The binder studied here, a nanobody, covers a stretch of β-sheet and the adjoining loops on small ribosomal subunit protein bS6 from Sediminispirochaeta. This surface mixes hydrophobic side chains with charged ones.

Target sequence: MRTYELTTIFKMSDEEFSKGKEFVSAELEKAGATIKSQEDKGIREFAYPIKKEKRGRYLYLETELNPAKVIDLERAFLLSDSVLKFLFVKKES

Starting nanobody: DVQLQESGGGLVQAGGSLRLSCAASGSVDRFDFMGWWRQAPGKEREFVARIFADGGTDLADSVKGRFTISIDSAENTLALQMNRLKPEDTAVYYCFAWDDNSYWGQGTQVTVSS

Co-folded model of the target and the binder:
């Protein structure tokens, strides 16, 4: 198990944000992850449109998960209509 | 593709200040955010601060009120102003940038003596 900082970006409506957050939480749970914290970083304008969206809502999470599950999570997020963009940063020891 | 180069690290007494700079080989305006992470000996790398494309900032609780993150578009650099430094701030500081890819600098050492 390793700690990861996960940045996720969703469509900005409350409905799309809630759906995306629930999706990410469910996938993390399926991977056996522990969500240590999460922070809504608000709606922000992108440098360039992402999937035709000019703005998105950022959710920052700190999560513990098995590094072997990260590629499966990345695949799930890439296939999702709910997640515009995401970034895993491993906390190295 | 993009290369990031940190500078400005060094040795400083507790209570002192340092300003870190990160030069980017590409335009700093292309990233969704840029930021700083740090790693102390024997500890995990941790988030310090980031600045989003819209100019908003996000700082770790441990550095709020002491550190300021900024972009100088004319110099094409990211900066971290570190004030009221504590020995606990001793670490290698890494510049980071994110568009569709992640880019890390090589790091600059900051040492705060008590």
């Amino acid at each position: 198990m390793r700690t990861y900082e996960l940045t996720t970006i969703f469509k900005m409506s409350d409905e799309e944000f809630s759906k995306g957050k629930e999706f990410v939480s469910a996938e993390l749970e399926k991977a056996g992850a522990t969500i240590k914290s999460q922070e809504d970083k608000g709606i922000r304008e992108f440098a360039y449109p992402i999937k035709k969206e000019k703005r998105g809502r950022y959710l920052y999470l700190e999560t513990e998960l098995n590094p072997a599950k990260v590629i499966d999570l990345e695949r799930a997020f890439l296939l999702s209509d709910s997640v515009l963009k995401f970034l895993f940063v491993k906390k190295e020891s | 593709d993009v290369q990031l180069q940190e500078s400005g690290g060094g040795l400083v007494q507790a209570g002192g200040s340092l300003r870190l700079s990160c030069a980017a080989s590409g335009s700093v305006d292309r990233f969704d955010f840029m930021g700083w992470w740090r790693q102390a000996p024997g500890k995990e790398r941790e988030f310090v601060a980031r600045i989003f494309a819209d100019g908003g900032t996000d700082l770790a609780d441990s550095v709020k009120g002491r550190f300021t993150i900024s972009i100088d578009s004319a110099e094409n650099t990211l900066a971290l102003q570190m004030n009221r430094l504590k020995p606990e701030d001793t670490a290698v500081y890494y510049c980071f940038a994110w568009d569709d890819n992640s880019y890390w600098g090589q790091g600059t050492q900051v040492t705060v003596s008590s």

Every structure and outcome here comes from computation, and none from a laboratory measurement. Residues are numbered sequentially along each chain, without an antibody numbering scheme. Each candidate carries replacements in the nanobody and is compared with the parent, the best design up to that point.

## Candidate 1

Could D32F+F33V+W98Q boost predicted binding? No, it is predicted to reduce binding sharply, and no reliable pose emerges. In the parent, D32 in CDR1 pairs with target K85 and hydrogen-bonds to the target's A47 backbone, while F33 touches target L87. W98 in CDR3 lies against target I9, K85, F86 and L87, a patch that glutamine probably covers poorly.

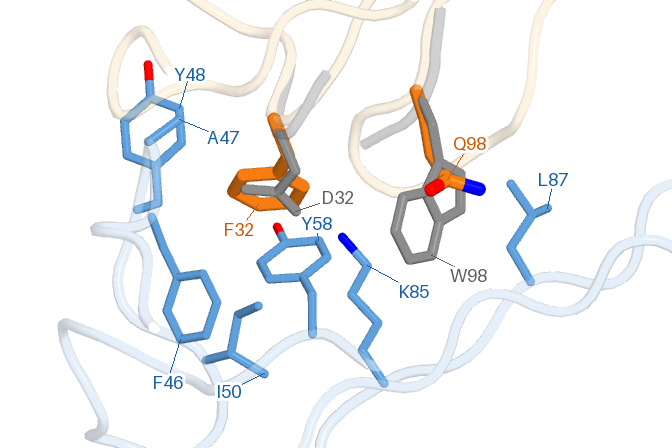
D32F and W98Q overlaid on the parent's pose near target Y48, K85 and L87, with old side chains gray, new ones orange and target residues blue. Only one of the repeated predictions is pictured each time, with dashes for its possible hydrogen bonds; the discussion ignores those that don't recur across predictions.

## Candidate 2

Is R30K+D32L+A53S likely to harm binding? No, it is predicted to be beneficial, and becomes the parent. L32 gives up the aspartate's polar bonds to nestle among target F46, Y48, I50 and K85. S53 in CDR2 adds hydrogen bonds to the backbone of target E45 and A47, while K30 stays peripheral.

Binder W98 now reaches target T7, and binder D99 meets target Y48. The binder loses F33's contact with L87, R50's hydrogen bond to T7 and D99's backbone bond to K85. Hydrophobic burial and the serine's bonds could both explain the gain.

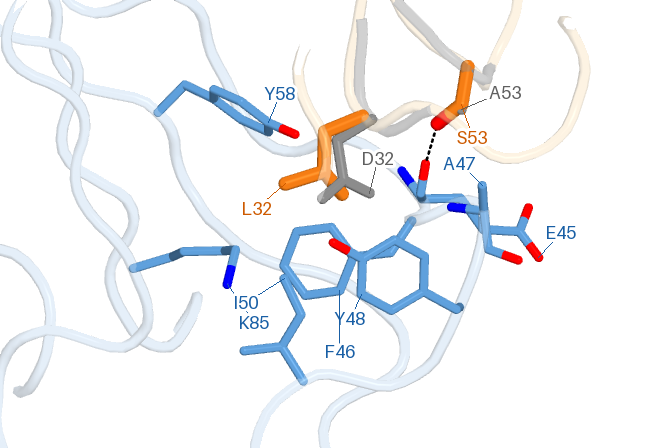
D32L and A53S beside target E45, F46, A47, Y48, I50 and K85.

## Candidate 3

Does D54V+D99W lose or gain affinity? It is predicted to lose heavily, with no dependable pose. Valine cannot keep the salt bridge from D54 in CDR2 to target R44, and tryptophan may crowd the spot where CDR3's D99 meets target Y48.

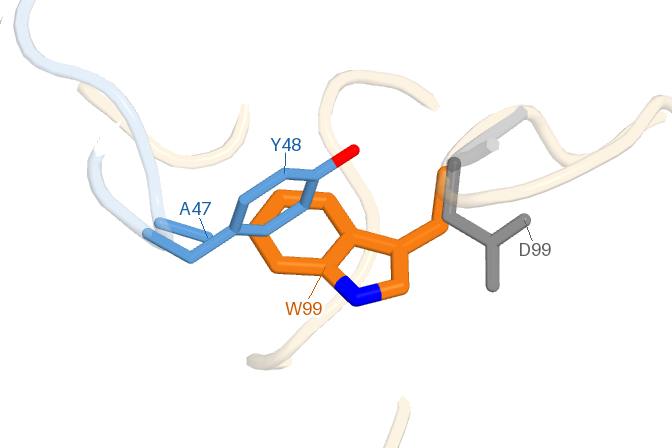
D99W overlaid on the parent's pose near target A47 and Y48.

## Candidate 4

Is complex formation favoured or disfavoured by F52G+D58K? Strongly disfavoured, in a prediction that leaves the binder's position uncertain. Glycine removes the CDR2 ring resting on target R44 and Y58. Binder D58 pairs with target K41, so lysine there plausibly turns attraction into repulsion.

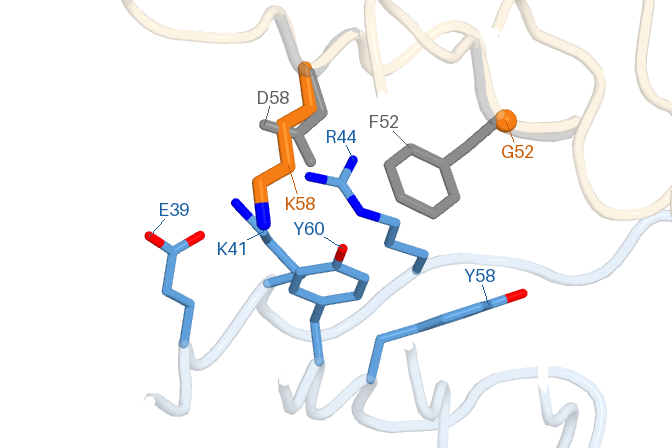
D58K and F52G overlaid on the parent's pose near target K41, R44 and Y58.

## Candidate 5

Does D54Q+F96M strengthen the binder's hold? No, predicted binding gets much weaker, without a trustworthy pose. Glutamine is polar but offers target R44 no charge. Methionine swaps the flat CDR3 ring against target L87 for a flexible chain. Either could be costly.

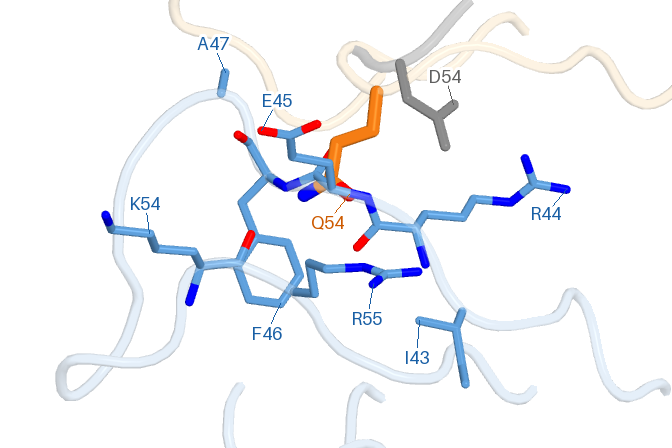
D54Q overlaid on the parent's pose near target I43, R44 and E45.

## Candidate 6

Would you expect L32P+F52W+S53V to loosen the hold? Yes, the modelled hold loosens greatly, and no clear pose remains. Proline may distort CDR1 beside target F46 and Y48, tryptophan needs more room against target R44 and Y58, and valine lacks the serine's hydrogen-bonding hydroxyl.

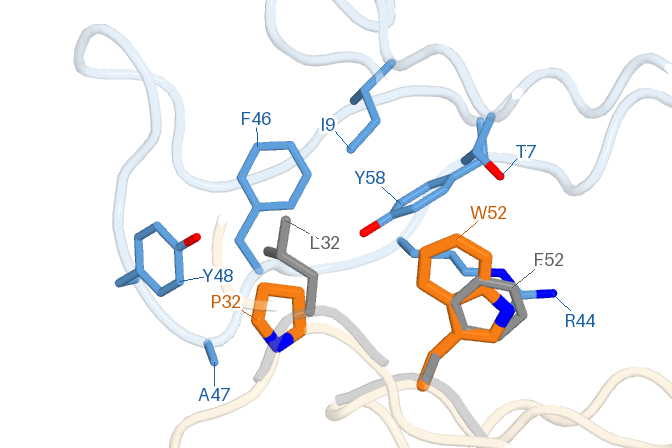
L32P and F52W overlaid on the parent's pose near target R44, F46, Y48 and Y58.

## Candidate 7

Could L32F+S53H boost binding? No, predicted binding stays about level, so the parent stays. F32 touches the same target residues as leucine. H53 trades the serine's hydrogen bonds for packing against target F46 and A47, and binder D100 gains a hydrogen bond to target Y48. Position 32 evidently accepts a ring, which shifts suspicion in candidate 1 toward F33V and W98Q.

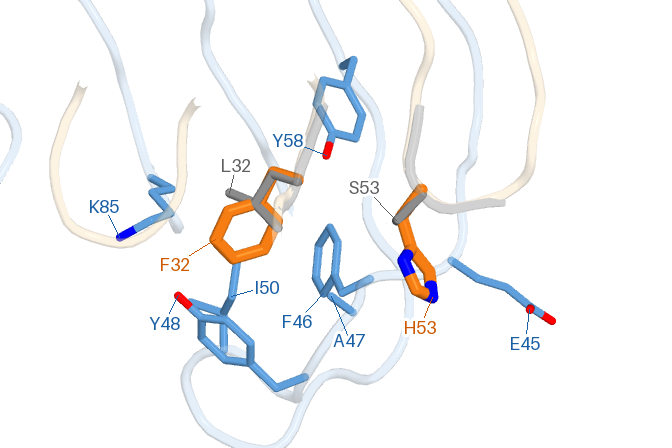
L32F and S53H beside target F46, A47, Y48, I50 and K85.

## Candidate 8

Is R50G+F52D+D54A likely to harm binding? Yes, it is predicted to be very harmful, and the complex cannot be placed with confidence. CDR2 sheds the side chains through which R50 meets target Y60, F52 meets target R44 and Y58, and D54 pairs with R44. A new aspartate at 52 apparently cannot compensate.

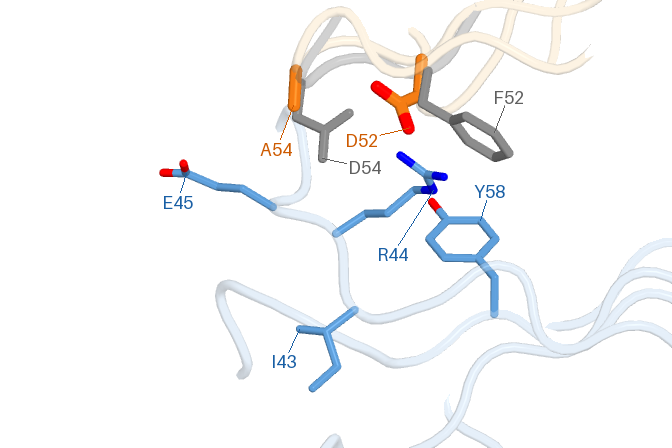
F52D and D54A overlaid on the parent's pose near target R44 and Y58.

## Candidate 9

Does L32K+F52L+D99E lose or gain affinity? Predicted affinity falls steeply, leaving no reliable pose. Lysine would bring a positive charge into a largely hydrophobic niche beside target K85. Leucine offers target R44 and Y58 no aromatic face, and glutamate lengthens the acid beside target Y48. Their effects cannot be separated.

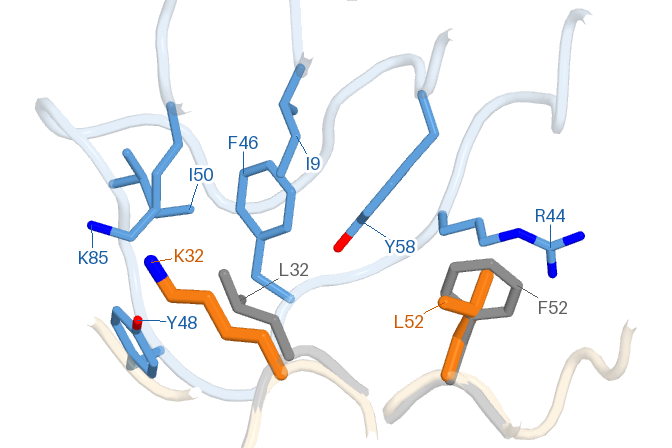
L32K and F52L overlaid on the parent's pose near target R44, F46, Y48, Y58 and K85.

## Candidate 10

Is complex formation favoured or disfavoured by F31R+D54N+G56K? It is computed to be strongly disfavoured, with an unsettled pose. Binder F31 and G56 only graze target A47 and R44, respectively. Asparagine keeps the shape of D54 without its charge, and lysine at 56 may repel target R44.

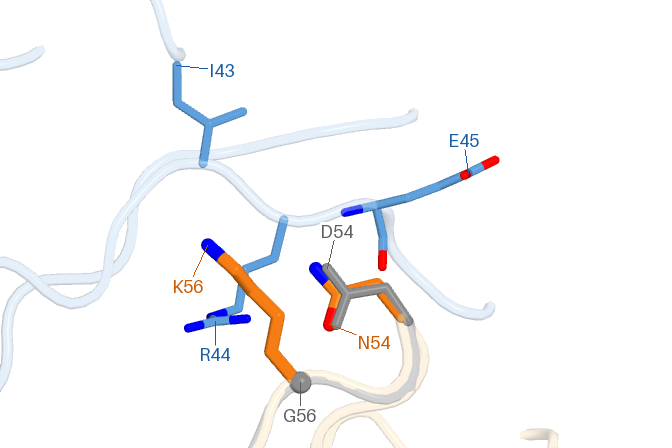
D54N and G56K overlaid on the parent's pose near target I43, R44 and E45.

## Candidate 11

Does D58N+F96L strengthen the hold? No, expected binding is far weaker, and no convincing pose appears. Both replacements look conservative, yet one ends the salt bridge to target K41 and the other removes the ring against target L87. Charge, shape or both may matter.

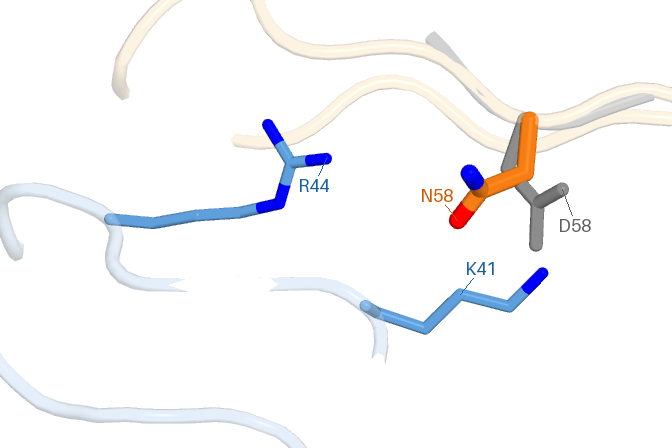
D58N overlaid on the parent's pose near target K41 and R44.

## Candidate 12

Would you expect F31V+F52E+W98M to loosen the hold? Yes, the prediction is a much looser hold with no dependable pose. Binder F31 contributes little contact, so the likelier costs are the rings lost at 52, against target R44 and Y58, and at 98, across target T7, I9 and K85 to L87.

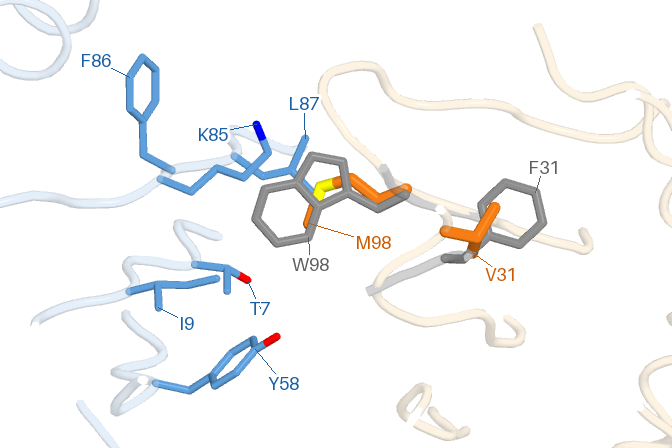
W98M and F31V overlaid on the parent's pose near target T7, I9, K85, F86 and L87.

## Candidate 13

Could D54F+D99N boost binding? No, it is expected to cut binding severely, and the pose becomes uncertain. Phenylalanine could in principle stack on target R44, but cannot form a salt bridge. Asparagine also neutralizes the binder's acid beside target Y48, so the cause stays ambiguous.

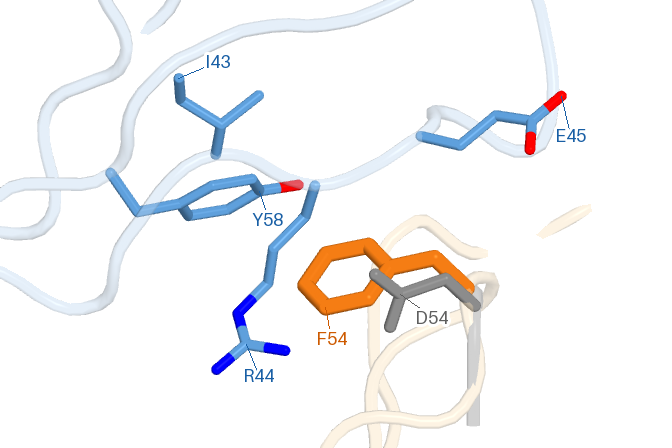
D54F overlaid on the parent's pose near target R44 and Y58.

## Candidate 14

Is S53G+D54N+W98N likely to harm binding? Yes, the predicted harm is large, with no trustworthy pose. The binder gives up its hydroxyl for the target's E45 and A47 backbone, its charge for target R44, and its large ring over target I9 and L87. Any of these might account for the drop.

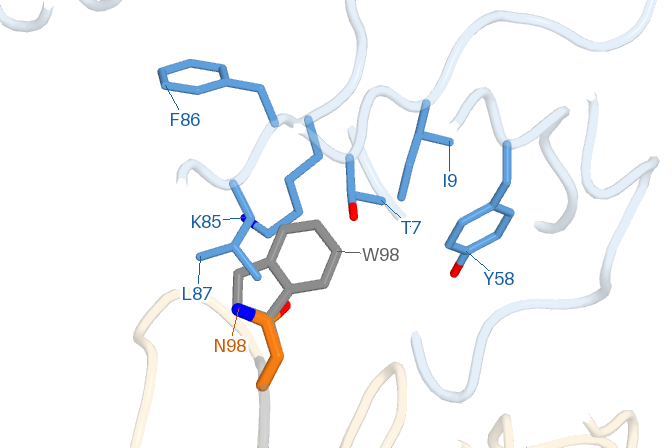
W98N overlaid on the parent's pose near target T7, I9, K85, F86 and L87.

## Candidate 15

Does D54T+G56T lose or gain affinity? It is expected to lose a great deal, and no clear pose results. Threonine at 54 cannot balance the charge of target R44. At 56, hardly in contact, a branched side chain may strain a CDR2 turn that glycine accommodates.

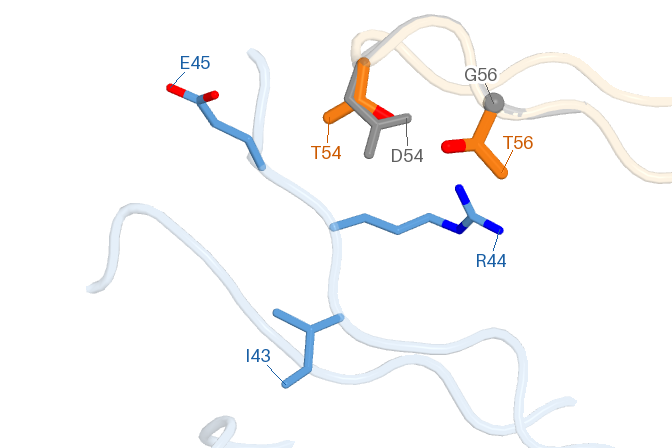
D54T and G56T overlaid on the parent's pose near target I43, R44 and E45.

## Candidate 16

Is complex formation favoured or disfavoured by D99N+S102L? Heavily disfavoured in the prediction, which yields no reliable pose. In the parent, D99 leans on target Y48 and S102 only brushes target L87. These modest CDR3 contacts do not explain so large a loss.

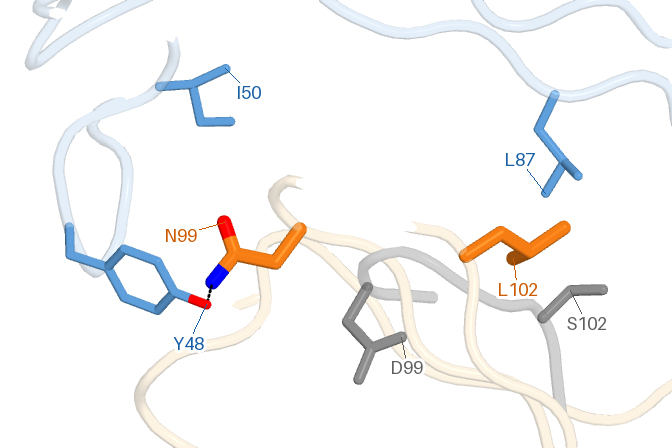
D99N and S102L near target Y48, I50 and L87.

## Candidate 17

Does D29L+F31M strengthen the hold? Yes, it strengthens predicted binding and becomes the parent. Both CDR1 positions merely skim target A47, before and after, and binder D99 loses its contact with target Y48. The contacts leave the gain unexplained, though a change in the loop's shape is possible.

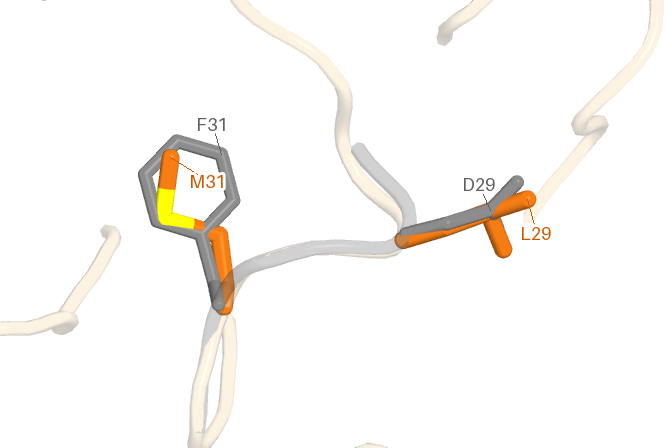
D29L and F31M, with no target residue close enough to be drawn.

## Candidate 18

Would you expect K30R+L32D+G55R to loosen the hold? Yes, the computed hold loosens greatly. R30 gains packing and a hydrogen bond with target Y48, and D32 pairs with target K85, while R55 makes no steady contact. Binder W37 also gains contact with target V89, and binder D99 a backbone bond to K85.

However, the leucine's packing against target F46, Y48 and I50 disappears, as do binder S53's bond to A47 and binder W98's contact with T7. As in candidate 2, filling this niche seems to matter more than the salt bridge.

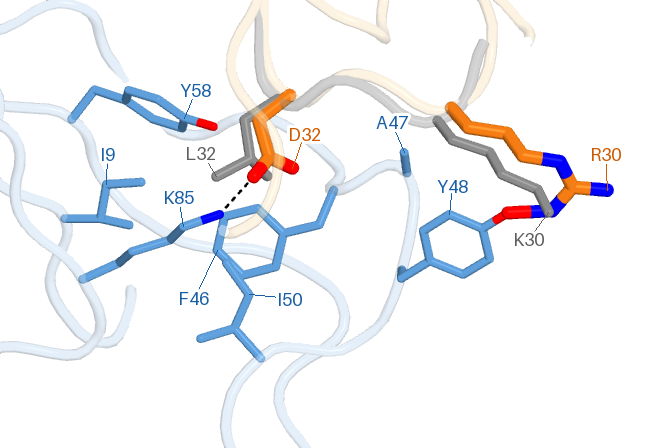
L32D and K30R beside target F46, Y48, I50 and K85.

## Candidate 19

Could S53A+W98F+N101A boost binding? No, modelled binding drops substantially. A53 still touches target A47 but loses the serine's hydrogen bonds. F98 reaches only target L87, whereas tryptophan also spans T7, I9, K85 and F86. Position 101 stays free of steady contact, and framework W37 stops packing against target E5. The shrunken coverage at 98 is a plausible cause, though not an isolated one.

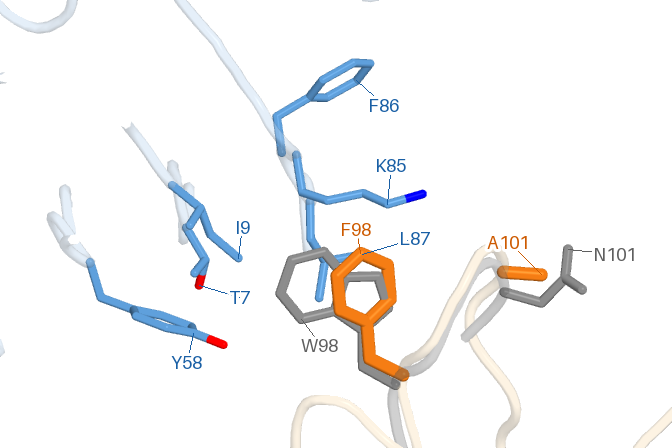
W98F and N101A near target T7, I9, K85, F86 and L87.

## What the target wants

The best design is candidate 17, carrying D29L+R30K+F31M+D32L+A53S. It is predicted to bind far better than the starting nanobody, with moderate confidence in its interface.

Final nanobody: DVQLQESGGGLVQAGGSLRLSCAASGSVLKMLFMGWWRQAPGKEREFVARIFSDGGTDLADSVKGRFTISIDSAENTLALQMNRLKPEDTAVYYCFAWDDNSYWGQGTQVTVSS

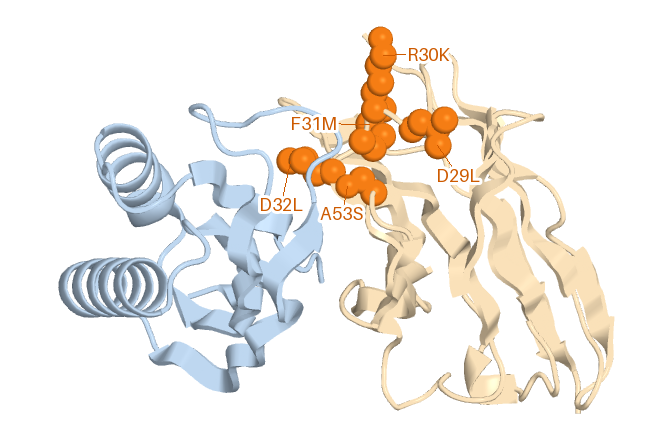
The whole final complex, with the target pale blue, the binder pale orange and side chains that differ from the start as orange spheres.

The predictions favor leucine or phenylalanine at binder position 32, among target F46, Y48, I50 and K85. At 53, they favor serine bonding to the target's E45 and A47 backbone, although histidine is tolerated alongside F32. Leucine at 29 and methionine at 31 help as a pair, for unclear reasons.

They also favor keeping the binder's aromatic residues: W98 across target T7, I9 and K85 to L87, F96 on target L87, and F52 against target R44 and Y58. Around these, binder acids meet target bases, D54 with R44, D58 with K41 and D100 with K85. Framework W37, E44, R45 and W104 extend the interface to target E5 and V89 to E92, but are not varied here.

The changes to avoid, by these predictions, are a charge or proline at 32, neutralizing 54 or 58, and exchanging the rings at 52, 96 or 98. Replacements of D99 also accompany large predicted losses. Because every candidate combines replacements, these preferences are inferred from recurring patterns.